Side-chain swaps in an antibody Fv against archaeal prefoldin subunit beta

The target is prefoldin subunit beta from Archaea: MIMAQAPSGVEDQIAEYQSLQTQLQFMMFQRQQYKMQLDDAEAALRELTGASGEVYKNVGLIMIKSTKEDAQKDINEKKEMITVRVSSLVKQEEKLRERLEELKGSLETALKKKL

The starting Fv, numbered sequentially along each chain, is: VH: EVQLVQSGAEVKKPGASVKVSCKASGYIFTFFQIYWVRQAPGQGLEWIGEIFPLLGMTNFNEKFKSRATLTVDTSTSTAYLELSSLRSEDTAVYYCARDSINYYWGQGTLVTVSS VL: DIQMTQSPSSLSASVGDRVTITCKASQNVGKFLAWFQQKPGKAPKGLIRSASKLESGVPSRFSGSGSGTDFTLTISSLQPEDFATYYCQQIFDFPKTFGQGTKVEIK

A model of the two together, with the target as the first chain:
Amino acid sequence: MIMAQAPSGVEDQIAEYQSLQTQLQFMMFQRQQYKMQLDDAEAALRELTGASGEVYKNVGLIMIKSTKEDAQKDINEKKEMITVRVSSLVKQEEKLRERLEELKGSLETALKKKL
Amino acid sequence: EVQLVQSGAEVKKPGASVKVSCKASGYIFTFFQIYWVRQAPGQGLEWIGEIFPLLGMTNFNEKFKSRATLTVDTSTSTAYLELSSLRSEDTAVYYCARDSINYYWGQGTLVTVSS
Amino acid sequence: DIQMTQSPSSLSASVGDRVTITCKASQNVGKFLAWFQQKPGKAPKGLIRSASKLESGVPSRFSGSGSGTDFTLTISSLQPEDFATYYCQQIFDFPKTFGQGTKVEIK
């Protein structure tokens, strides 16, 4: 039982708080995962710059032969995509944090009226 | 008024564990995360981790993750930090704080680790 | 880890002076930055949240500005009770790191 006794309306606000806080945690985790992918892409580009011999591209269940130039292009396109996704997540996180502040403020005010 | 009252100073030997308590009052304990910060003598603030009392979710500074445990007891509105395998460099004042719209801090708990 | 670097590490000022403290993040942290005041032997006290939002009960002579990597705390007219150490903290990514602090001393 997350909450046993609460004034009417406070229970709804608590449920919304739980949902929004969980969403924020997942967004922050997802952004960290994208940051790791960006780091991996940058490392791969450094390896390609010094690479000699055959280059292979991972396409899920199999590896396909590729060229150095095509691999660099693919990695750079992925980096651009990740950067856009991170920017979008940051904006969503800002909005979510603002809503959480408003909700926490309302809950704190409701409690002070009862006290 | 919001209050965070911490347990008293502790003196420990290297290799021991310490458990610091932080009792919250003046607000609904489960609405706000509690984070822990330490300050070694003459030094700055170091973030240890946080816990969301309602969901029990935790986030840690990796430096402490293997030795630190964060828990809560919602029936007493109390948060706990347990730090194991203590070393002399763990000597510090340990603070709990409520995160969000107004930051409230406990008074601090001095933990001294000496042989 | 996101490093937070404050400048200056210490400063001397007189009552009535305008004081500016800067905080630089090693990565873009948006507006997810807070400022704290700490007096010797005391716990920190919140001043500013979200880079520029004044905490309840904090005098209006305190202000914050900035976003991204560069942030500023300003005290428009220093008062005797403002001599303290000031810390910034980013809350964008884990660990939620603090700057090293800026000690404001009486001249």
């Amino acid at each position: 039982m997350i909450m046993a006794q609460a004034p009417s309306g406070v229970e709804d606000q608590i449920a919304e708080y739980q949902s929004l806080q969980t969403q924020l945690q997942f967004m922050m985790f997802q952004r960290q995962q994208y940051k790791m992918q960006l780091d991996d892409a940058e490392a791969a580009l450094r390896e390609l710059t010094g690479a000699s011999g055959e280059v292979y591209k991972n396409v899920g269940l199999i590896m396909i032969k590729s060229t150095k130039e095509d691999a660099q292009k693919d990695i750079n396109e992925k980096k651009e995509m990740i950067t856009v996704r991170v920017s979008s997540l940051v904006k969503q996180e800002e909005k979510l944090r603002e809503r959480l502040e408003e909700l926490k403020g309302s809950l704190e005010t409701a409690l002070k009226k009862k006290l | 008024e919001v209050q965070l009252v911490q347990s008293g100073a502790e003196v420990k030997k290297p290799g021991a564990s310490v458990k610091v308590s932080c009792k919250a009052s003046g607000y609904i304990f489960t609405f706000f995360q509690i984070y822990w910060v330490r300050q070694a003598p003459g030094q700055g603030l170091e973030w240890i981790g946080e816990i969301f009392p309602l969901l029990g979710m935790t986030n840690f500074n990796e430096k402490f993750k293997s030795r630190a445990t964060l828990t809560v007891d919602t029936s007493t509105s109390t948060a706990y930090l347990e730090l194991s395998s203590l070393r002399s460099e763990d000597t510090a004042v340990y603070y709990c704080a409520r995160d969000s719209i107004n930051y409230y801090w406990g008074q601090g708990t001095l933990v001294t680790v000496s042989s | 880890d996101i490093q937070m670097t404050q400048s200056p590490s210490s400063l001397s000022a007189s009552v009535g002076d305008r004081v500016t403290i800067t905080c630089k993040a090693s990565q873009n942290v948006g507006k997810f930055l807070a400022w704290f005041q700490q007096k010797p032997g005391k716990a920190p006290k919140g001043l500013i949240r979200s880079a520029s939002k004044l905490e309840s009960g904090v005098p209006s002579r305190f202000s914050g500005s900035g976003s991204g990597t560069d942030f500023t705390l300003t005290i428009s007219s220093l008062q005797p009770e403002d001599f303290a150490t000031y810390y910034c903290q980013q809350i964008f990514d884990f660990p939620k790191t603090f700057g090293q602090g800026t000690k404001v001393e009486i001249k």

All structures and binding effects described here come from prediction rather than experiment.

Trial 1. VH F31Y+F32R+S100N scores far below the starting design, which remains the parent. In the parent, VH Phe31 rests against target Ile14 and Leu107 and hydrogen-bonds through its backbone to target Tyr17, while VH Phe32 and Ser100 both engage target Lys104. The variant cannot be placed reliably. An arginine near that lysine could be repelled, but the three effects are not separable here.

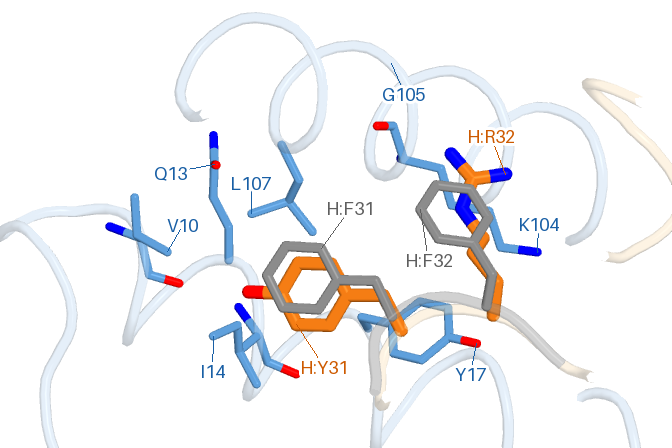
VH F31Y+F32R overlaid on the parent's pose near target Ile14, Tyr17, Lys104 and Leu107, with old side chains gray, new ones orange and target residues blue. The close-ups each come from a single predicted structure, whose polar contacts are dashed; the text follows the consensus of the predictions, so the two can differ.

Trial 2. With VH F31Y+Q33F and VL D93R, predicted affinity falls sharply. Besides altering VH Phe31, the swaps replace VH Gln33, which only grazes target Tyr17, Gln21 and Lys104, and reverse the charge of VL Asp93, a hydrogen-bond partner of target Gln32. No dependable pose emerges, and no single swap can be blamed.

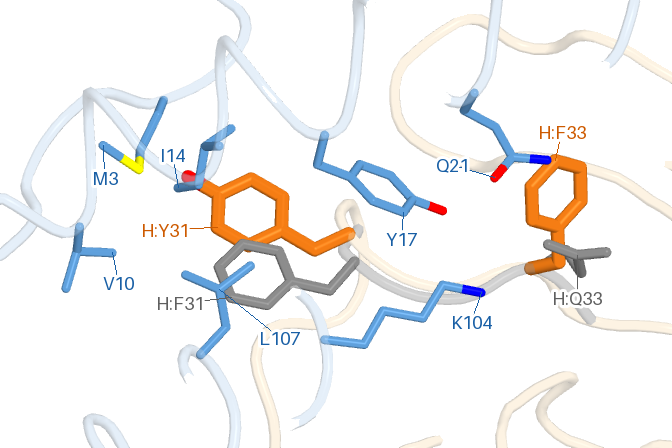
VH F31Y+Q33F overlaid on the parent's pose near target Ile14, Tyr17, Gln21 and Lys104.

Trial 3. VL F94G is predicted to destabilize the complex. The parent's ring lies against target Met28, whereas glycine holds no lasting contact. VL Phe92 also loses its hold on target Arg31, and VL Lys53 its salt bridge to target Glu101. The ring probably both covers the methionine and helps seat CDR-L3.

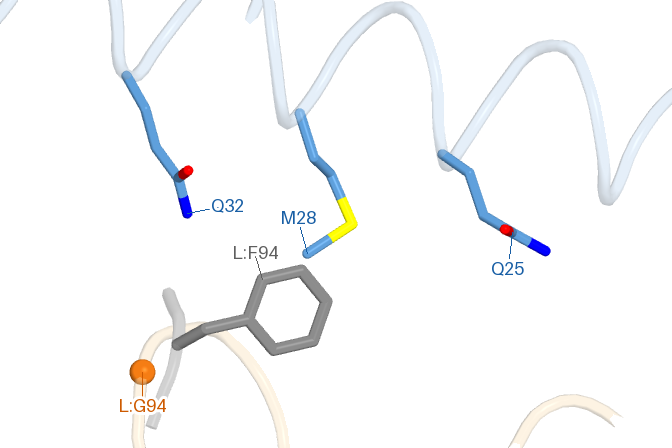
VL F94G with target Gln25, Met28 and Gln32.

Trial 4. VH I101V leaves predicted binding essentially unchanged, and the parent stays. Isoleucine in this CDR-H3 position touches target Glu101, while the shorter valine touches target Lys104. Either branched side chain can apparently find the aliphatic stem of a charged residue to lean on.

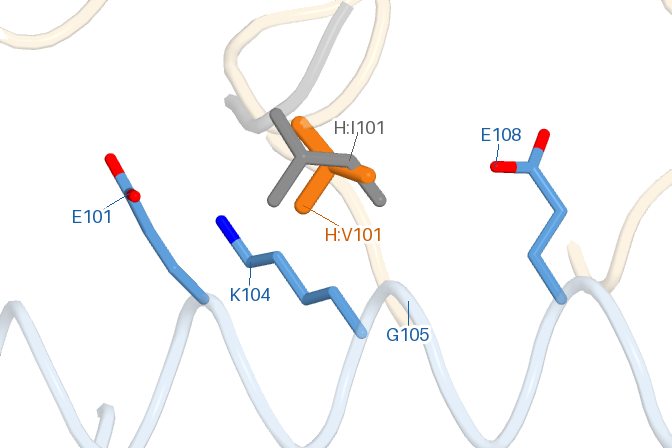
VH I101V with target Glu101 and Lys104.

Trial 5. For VH M57N+S100Q and VL K31N, predicted binding is weaker. In the parent, VH Met57 lies against target Gln25, VH Ser100 hydrogen-bonds to target Lys104, and VL Lys31 just reaches target Glu94. The variant's placement is too uncertain to show what the three amides do instead.

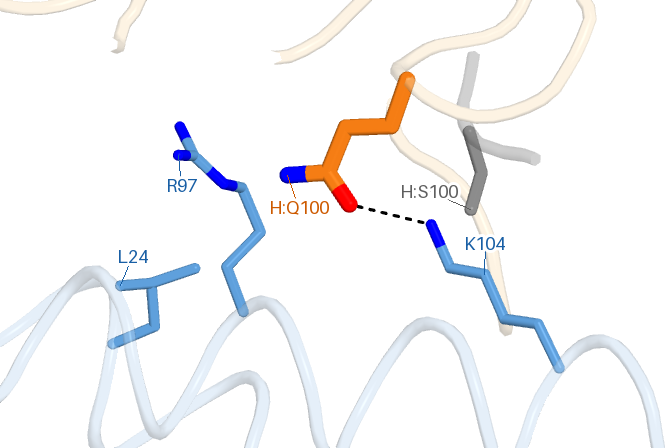
VH S100Q with target Leu24, Arg97 and Lys104.

Trial 6. VH F32R alone scores far below the parent. The phenylalanine lies along target Lys104, and the arginine variant has no trustworthy pose. A ring can cover a lysine's methylene groups, whereas arginine would bring a second positive charge close. This swap could by itself account for trial 1, leaving its two companions unjudged.

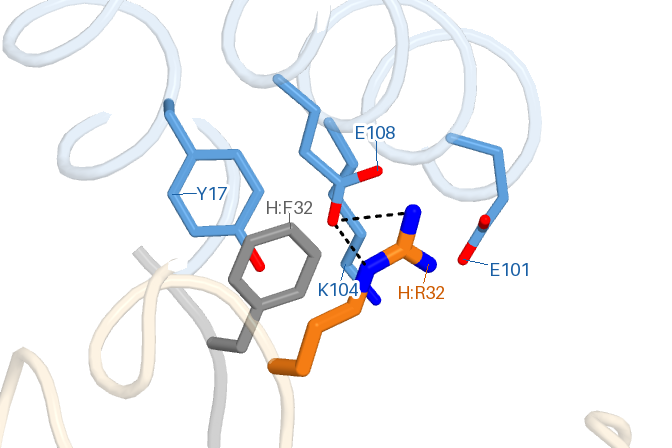
VH F32R with target Tyr17, Glu101, Lys104 and Glu108.

Trial 7. With VH F31I, predicted affinity rises, and the variant becomes the parent. Isoleucine gives up target Ile14 but retains target Leu107 and the backbone hydrogen bond to target Tyr17. Neighboring VH Phe32 now reaches target Glu108, although VL Lys53 loses its salt bridge to target Glu101. A more compact hydrophobic residue may let CDR-H1 settle better against the helices.

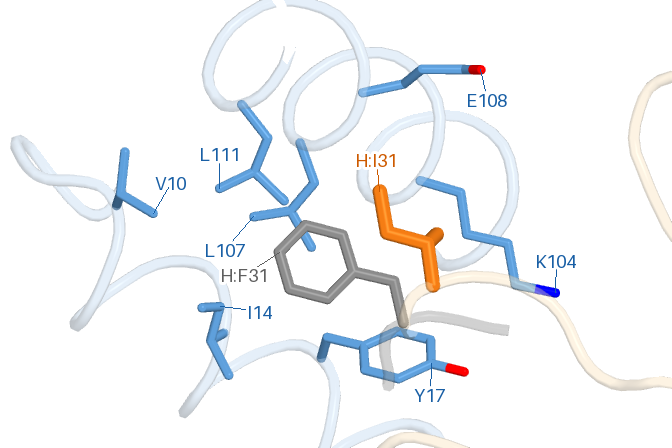
VH F31I with target Ile14, Tyr17, Lys104, Leu107 and Glu108.

Trial 8. VH I31K is predicted to destabilize the complex severely. The isoleucine's contacts with target Tyr17 and Leu107 give way to an uncertain pose. A charged amine is probably a poor occupant of this hydrophobic patch, especially with target Lys104 nearby.

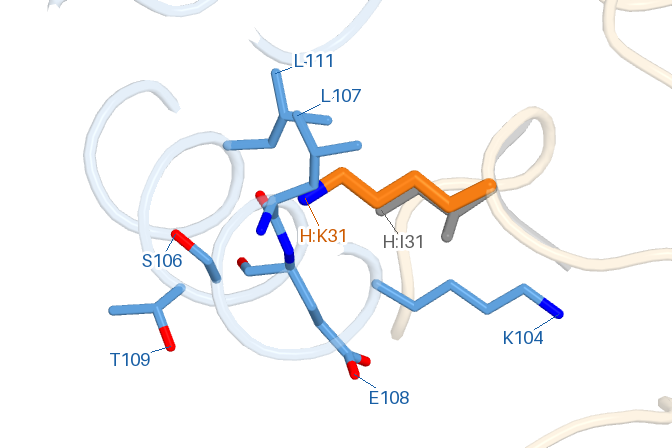
VH I31K overlaid on the parent's pose near target Lys104, Leu107, Glu108 and Leu111.

Trial 9. VL I91F scores about level with the parent and is not retained. Both residues hydrogen-bond to target Arg97 through the backbone, which may explain why the side chain matters little. Elsewhere, VH Ser100 gains a hydrogen bond to target Glu108, and VL Asp93 stops leaning on target Gln32.

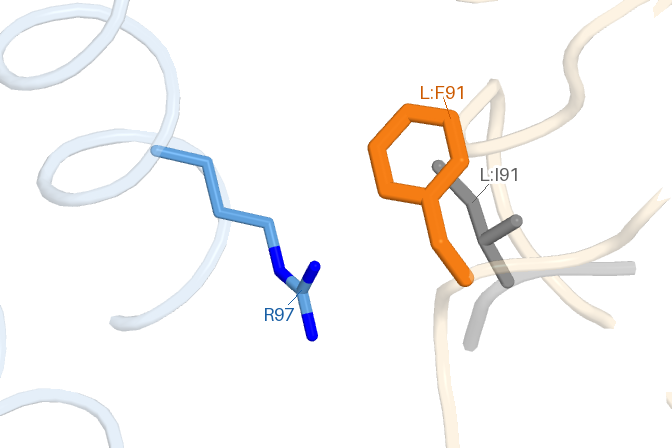
VL I91F with target Arg97.

Trial 10. VL F94Y is predicted to stabilize the complex and is carried forward. The ring still covers target Met28, and the tyrosine adds a hydrogen bond to target Gln25. Read alongside the glycine variant, this suggests that the site favors an aromatic ring, with a further benefit from a hydroxyl that reaches the adjacent amide.

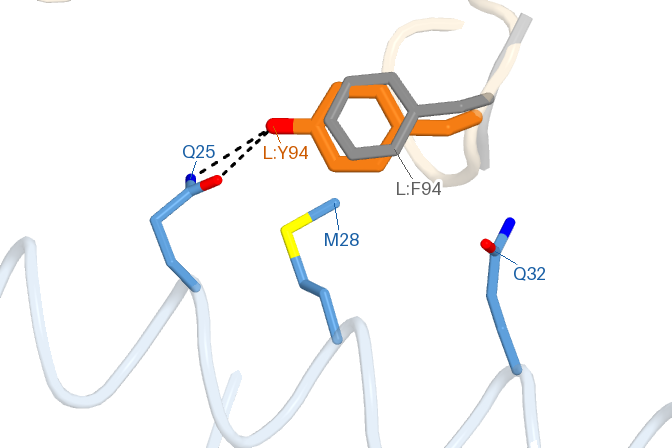
VL F94Y with target Gln25, Met28 and Gln32.

Trial 11. VH T30A together with VL G30Y+F32Y scores above the parent and replaces it. VH position 30 only brushes target Tyr17, as either threonine or alanine. VL Tyr30 meets target Val90, where glycine made no lasting contact, and VL Tyr32 stays on target Arg97 but leaves target Glu94. VH Ile28 gains target Leu107 and VH Ile31 engages target Tyr17 more fully, while VL Ile91 loses its backbone bond to target Arg97. Covering the valine is a plausible benefit, but the credit belongs to the set.

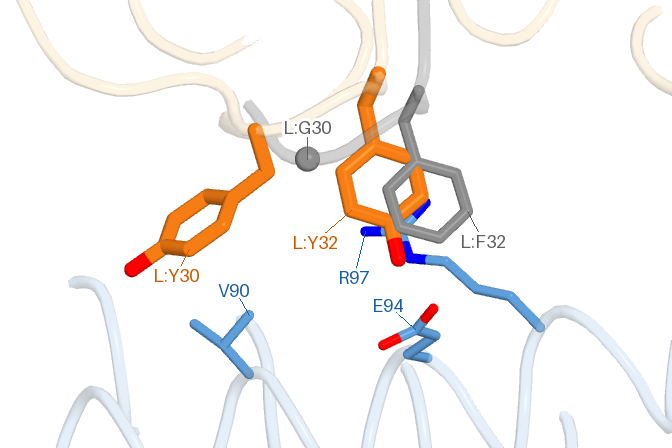
VL G30Y+F32Y with target Val90, Glu94 and Arg97.

Trial 12. With VH I28H+M57N and VL Y32D, predicted binding is much weaker. VH Ile28 spans target Leu107, Glu108 and Leu111, but histidine keeps only the last. VH Asn57 exchanges packing against target Gln25 for a hydrogen bond. VL Asp32 forms a salt bridge with target Arg97 yet sits near the like charge of target Glu94, and VH Ser100 loses its bond to target Lys104. The new polar contacts seem not to repay the lost packing and the repulsion, though the individual costs are unknown.

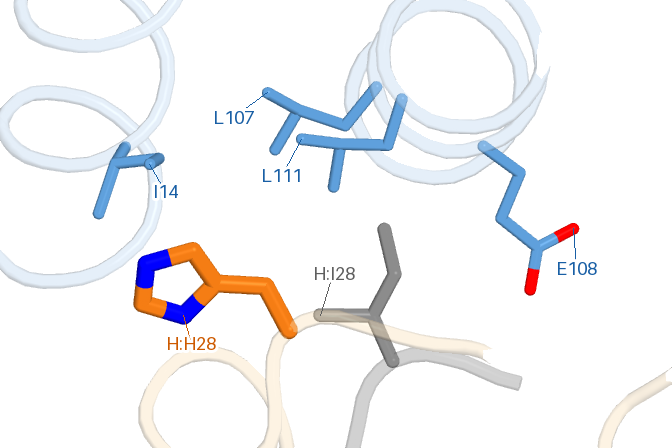
VH I28H with target Ile14, Leu107, Glu108 and Leu111.

Trial 13. After VH N59H, predicted affinity holds roughly steady, so the parent is kept. Histidine hydrogen-bonds to target Gln25, which the asparagine hardly touches in this parent, but VL Tyr94 loses its own bond to that glutamine. VL Lys31 gains a salt bridge to target Glu98, while VL Phe92 loses its backbone bond to target Arg31. The contacts appear to be traded rather than added.

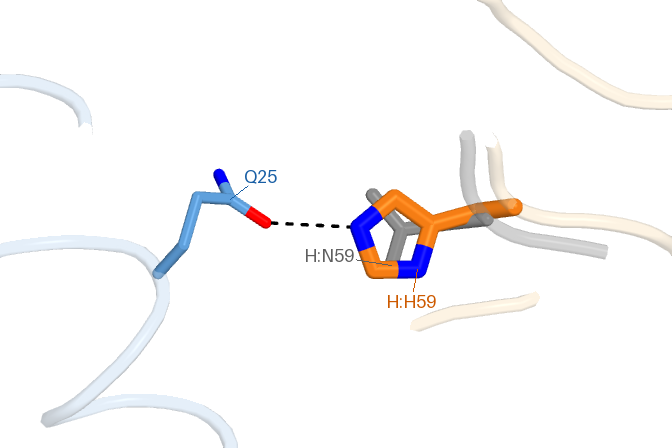
VH N59H with target Gln25.

Trial 14. VH F52W scores below the parent. Tryptophan keeps the phenylalanine's contacts with target Gln21 and Gln25 and adds target Leu24. However, three interactions disappear: the hydrogen bond from VH Gln33 to target Lys104, the packing of VH Leu55 against target Gln18, and the salt bridge from VH Arg98 to target Glu108. The larger ring may shift VH enough to cost more than it gains locally.

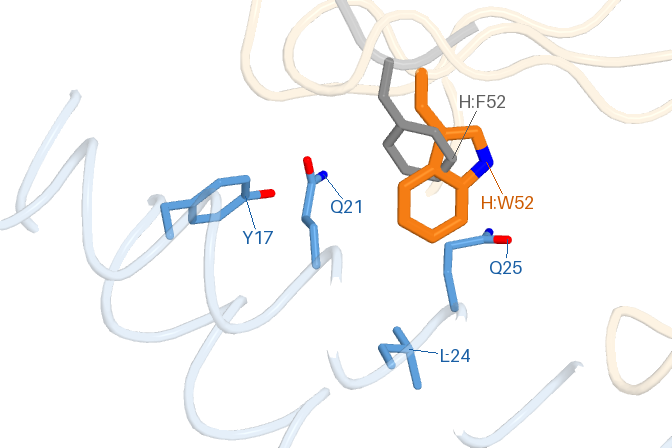
VH F52W with target Gln21, Leu24 and Gln25.

Trial 15. VL Q27Y makes no appreciable difference to predicted binding and is set aside. Tyrosine lies against target Lys35, which the glutamine scarcely reaches. Contact with a flexible lysine, apparently at the rim of the interface, may be worth little.

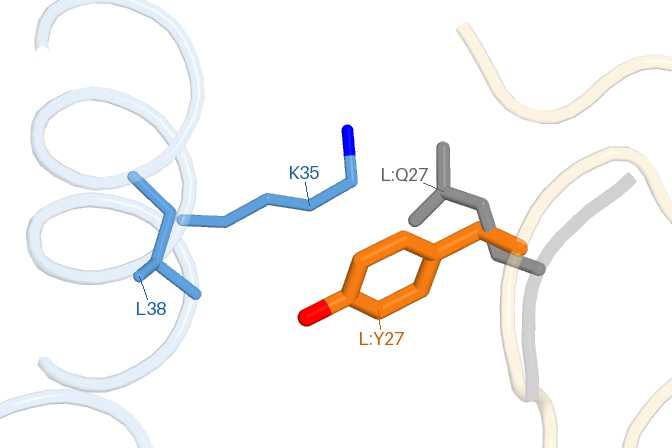
VL Q27Y with target Lys35 and Leu38.

Trial 16. With VH F52L and VL Y32F+F92Y, predicted affinity falls. VH Leu52 keeps target Gln21 but loses target Gln25. VL Phe32 adds target Val90 and Glu94 to its contact with target Arg97, while VL Tyr92 gains another hydrogen bond to target Arg31 and leaves target Val90. VH Asp99 forms a salt bridge with target Lys104, but VH Gln33 and Ile101 both lose that lysine, and VH Leu55 loses target Gln21. Poorer seating of VH is one possible cause, but no swap is isolated.

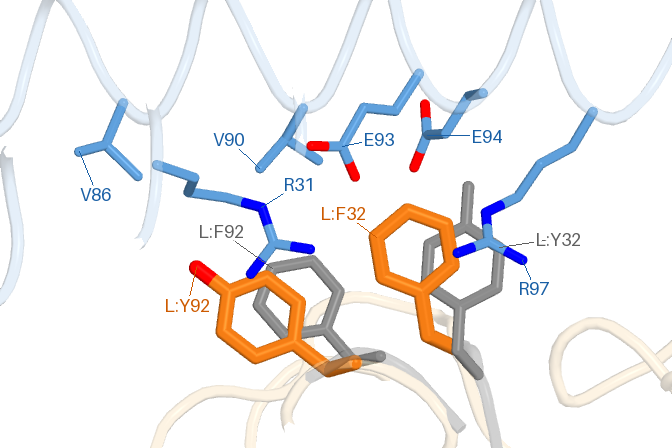
VL Y32F+F92Y with target Arg31, Val90, Glu94 and Arg97.

The best design is that of trial 11, which carries VH T30A+F31I and VL G30Y+F32Y+F94Y. It scores far above the start, with a moderately confident predicted interface. Its sequence is: VH: EVQLVQSGAEVKKPGASVKVSCKASGYIFAIFQIYWVRQAPGQGLEWIGEIFPLLGMTNFNEKFKSRATLTVDTSTSTAYLELSSLRSEDTAVYYCARDSINYYWGQGTLVTVSS VL: DIQMTQSPSSLSASVGDRVTITCKASQNVYKYLAWFQQKPGKAPKGLIRSASKLESGVPSRFSGSGSGTDFTLTISSLQPEDFATYYCQQIFDYPKTFGQGTKVEIK

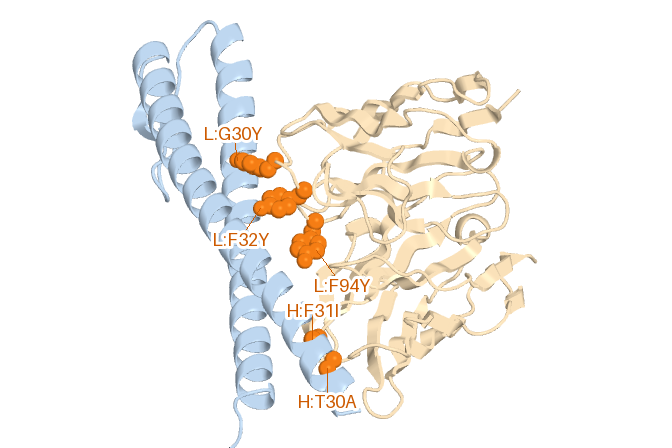
The final complex, with the target pale blue, the binder pale orange and side chains that differ from the start as orange spheres.

On this helical target, the predictions favor hydrophobic packing bordered by polar contacts. In VH, they favor Ile31 against target Tyr17 and Leu107, Phe32 along target Lys104, and phenylalanine over tryptophan at position 52, against target Gln21 and Gln25. In VL, they favor Tyr94, which covers target Met28 and bonds to target Gln25. VH Ile28 by target Leu107 and Leu111, and VL Tyr30 and Tyr32 on target Val90 and Arg97, also suit the model, though they are tested only in combination. Salt bridges from VH Arg98 and VL Lys31, Arg49 and Asp93 to target Glu108, Glu94, Glu101 and Arg31, respectively, add charge complementarity.

The swaps tried at VH 59 and 101 and VL 27 and 91 are roughly neutral. The predictions disfavor positive charge at VH 31 or 32, removal of the ring at VL 94, and extra bulk that gains one contact while breaking others.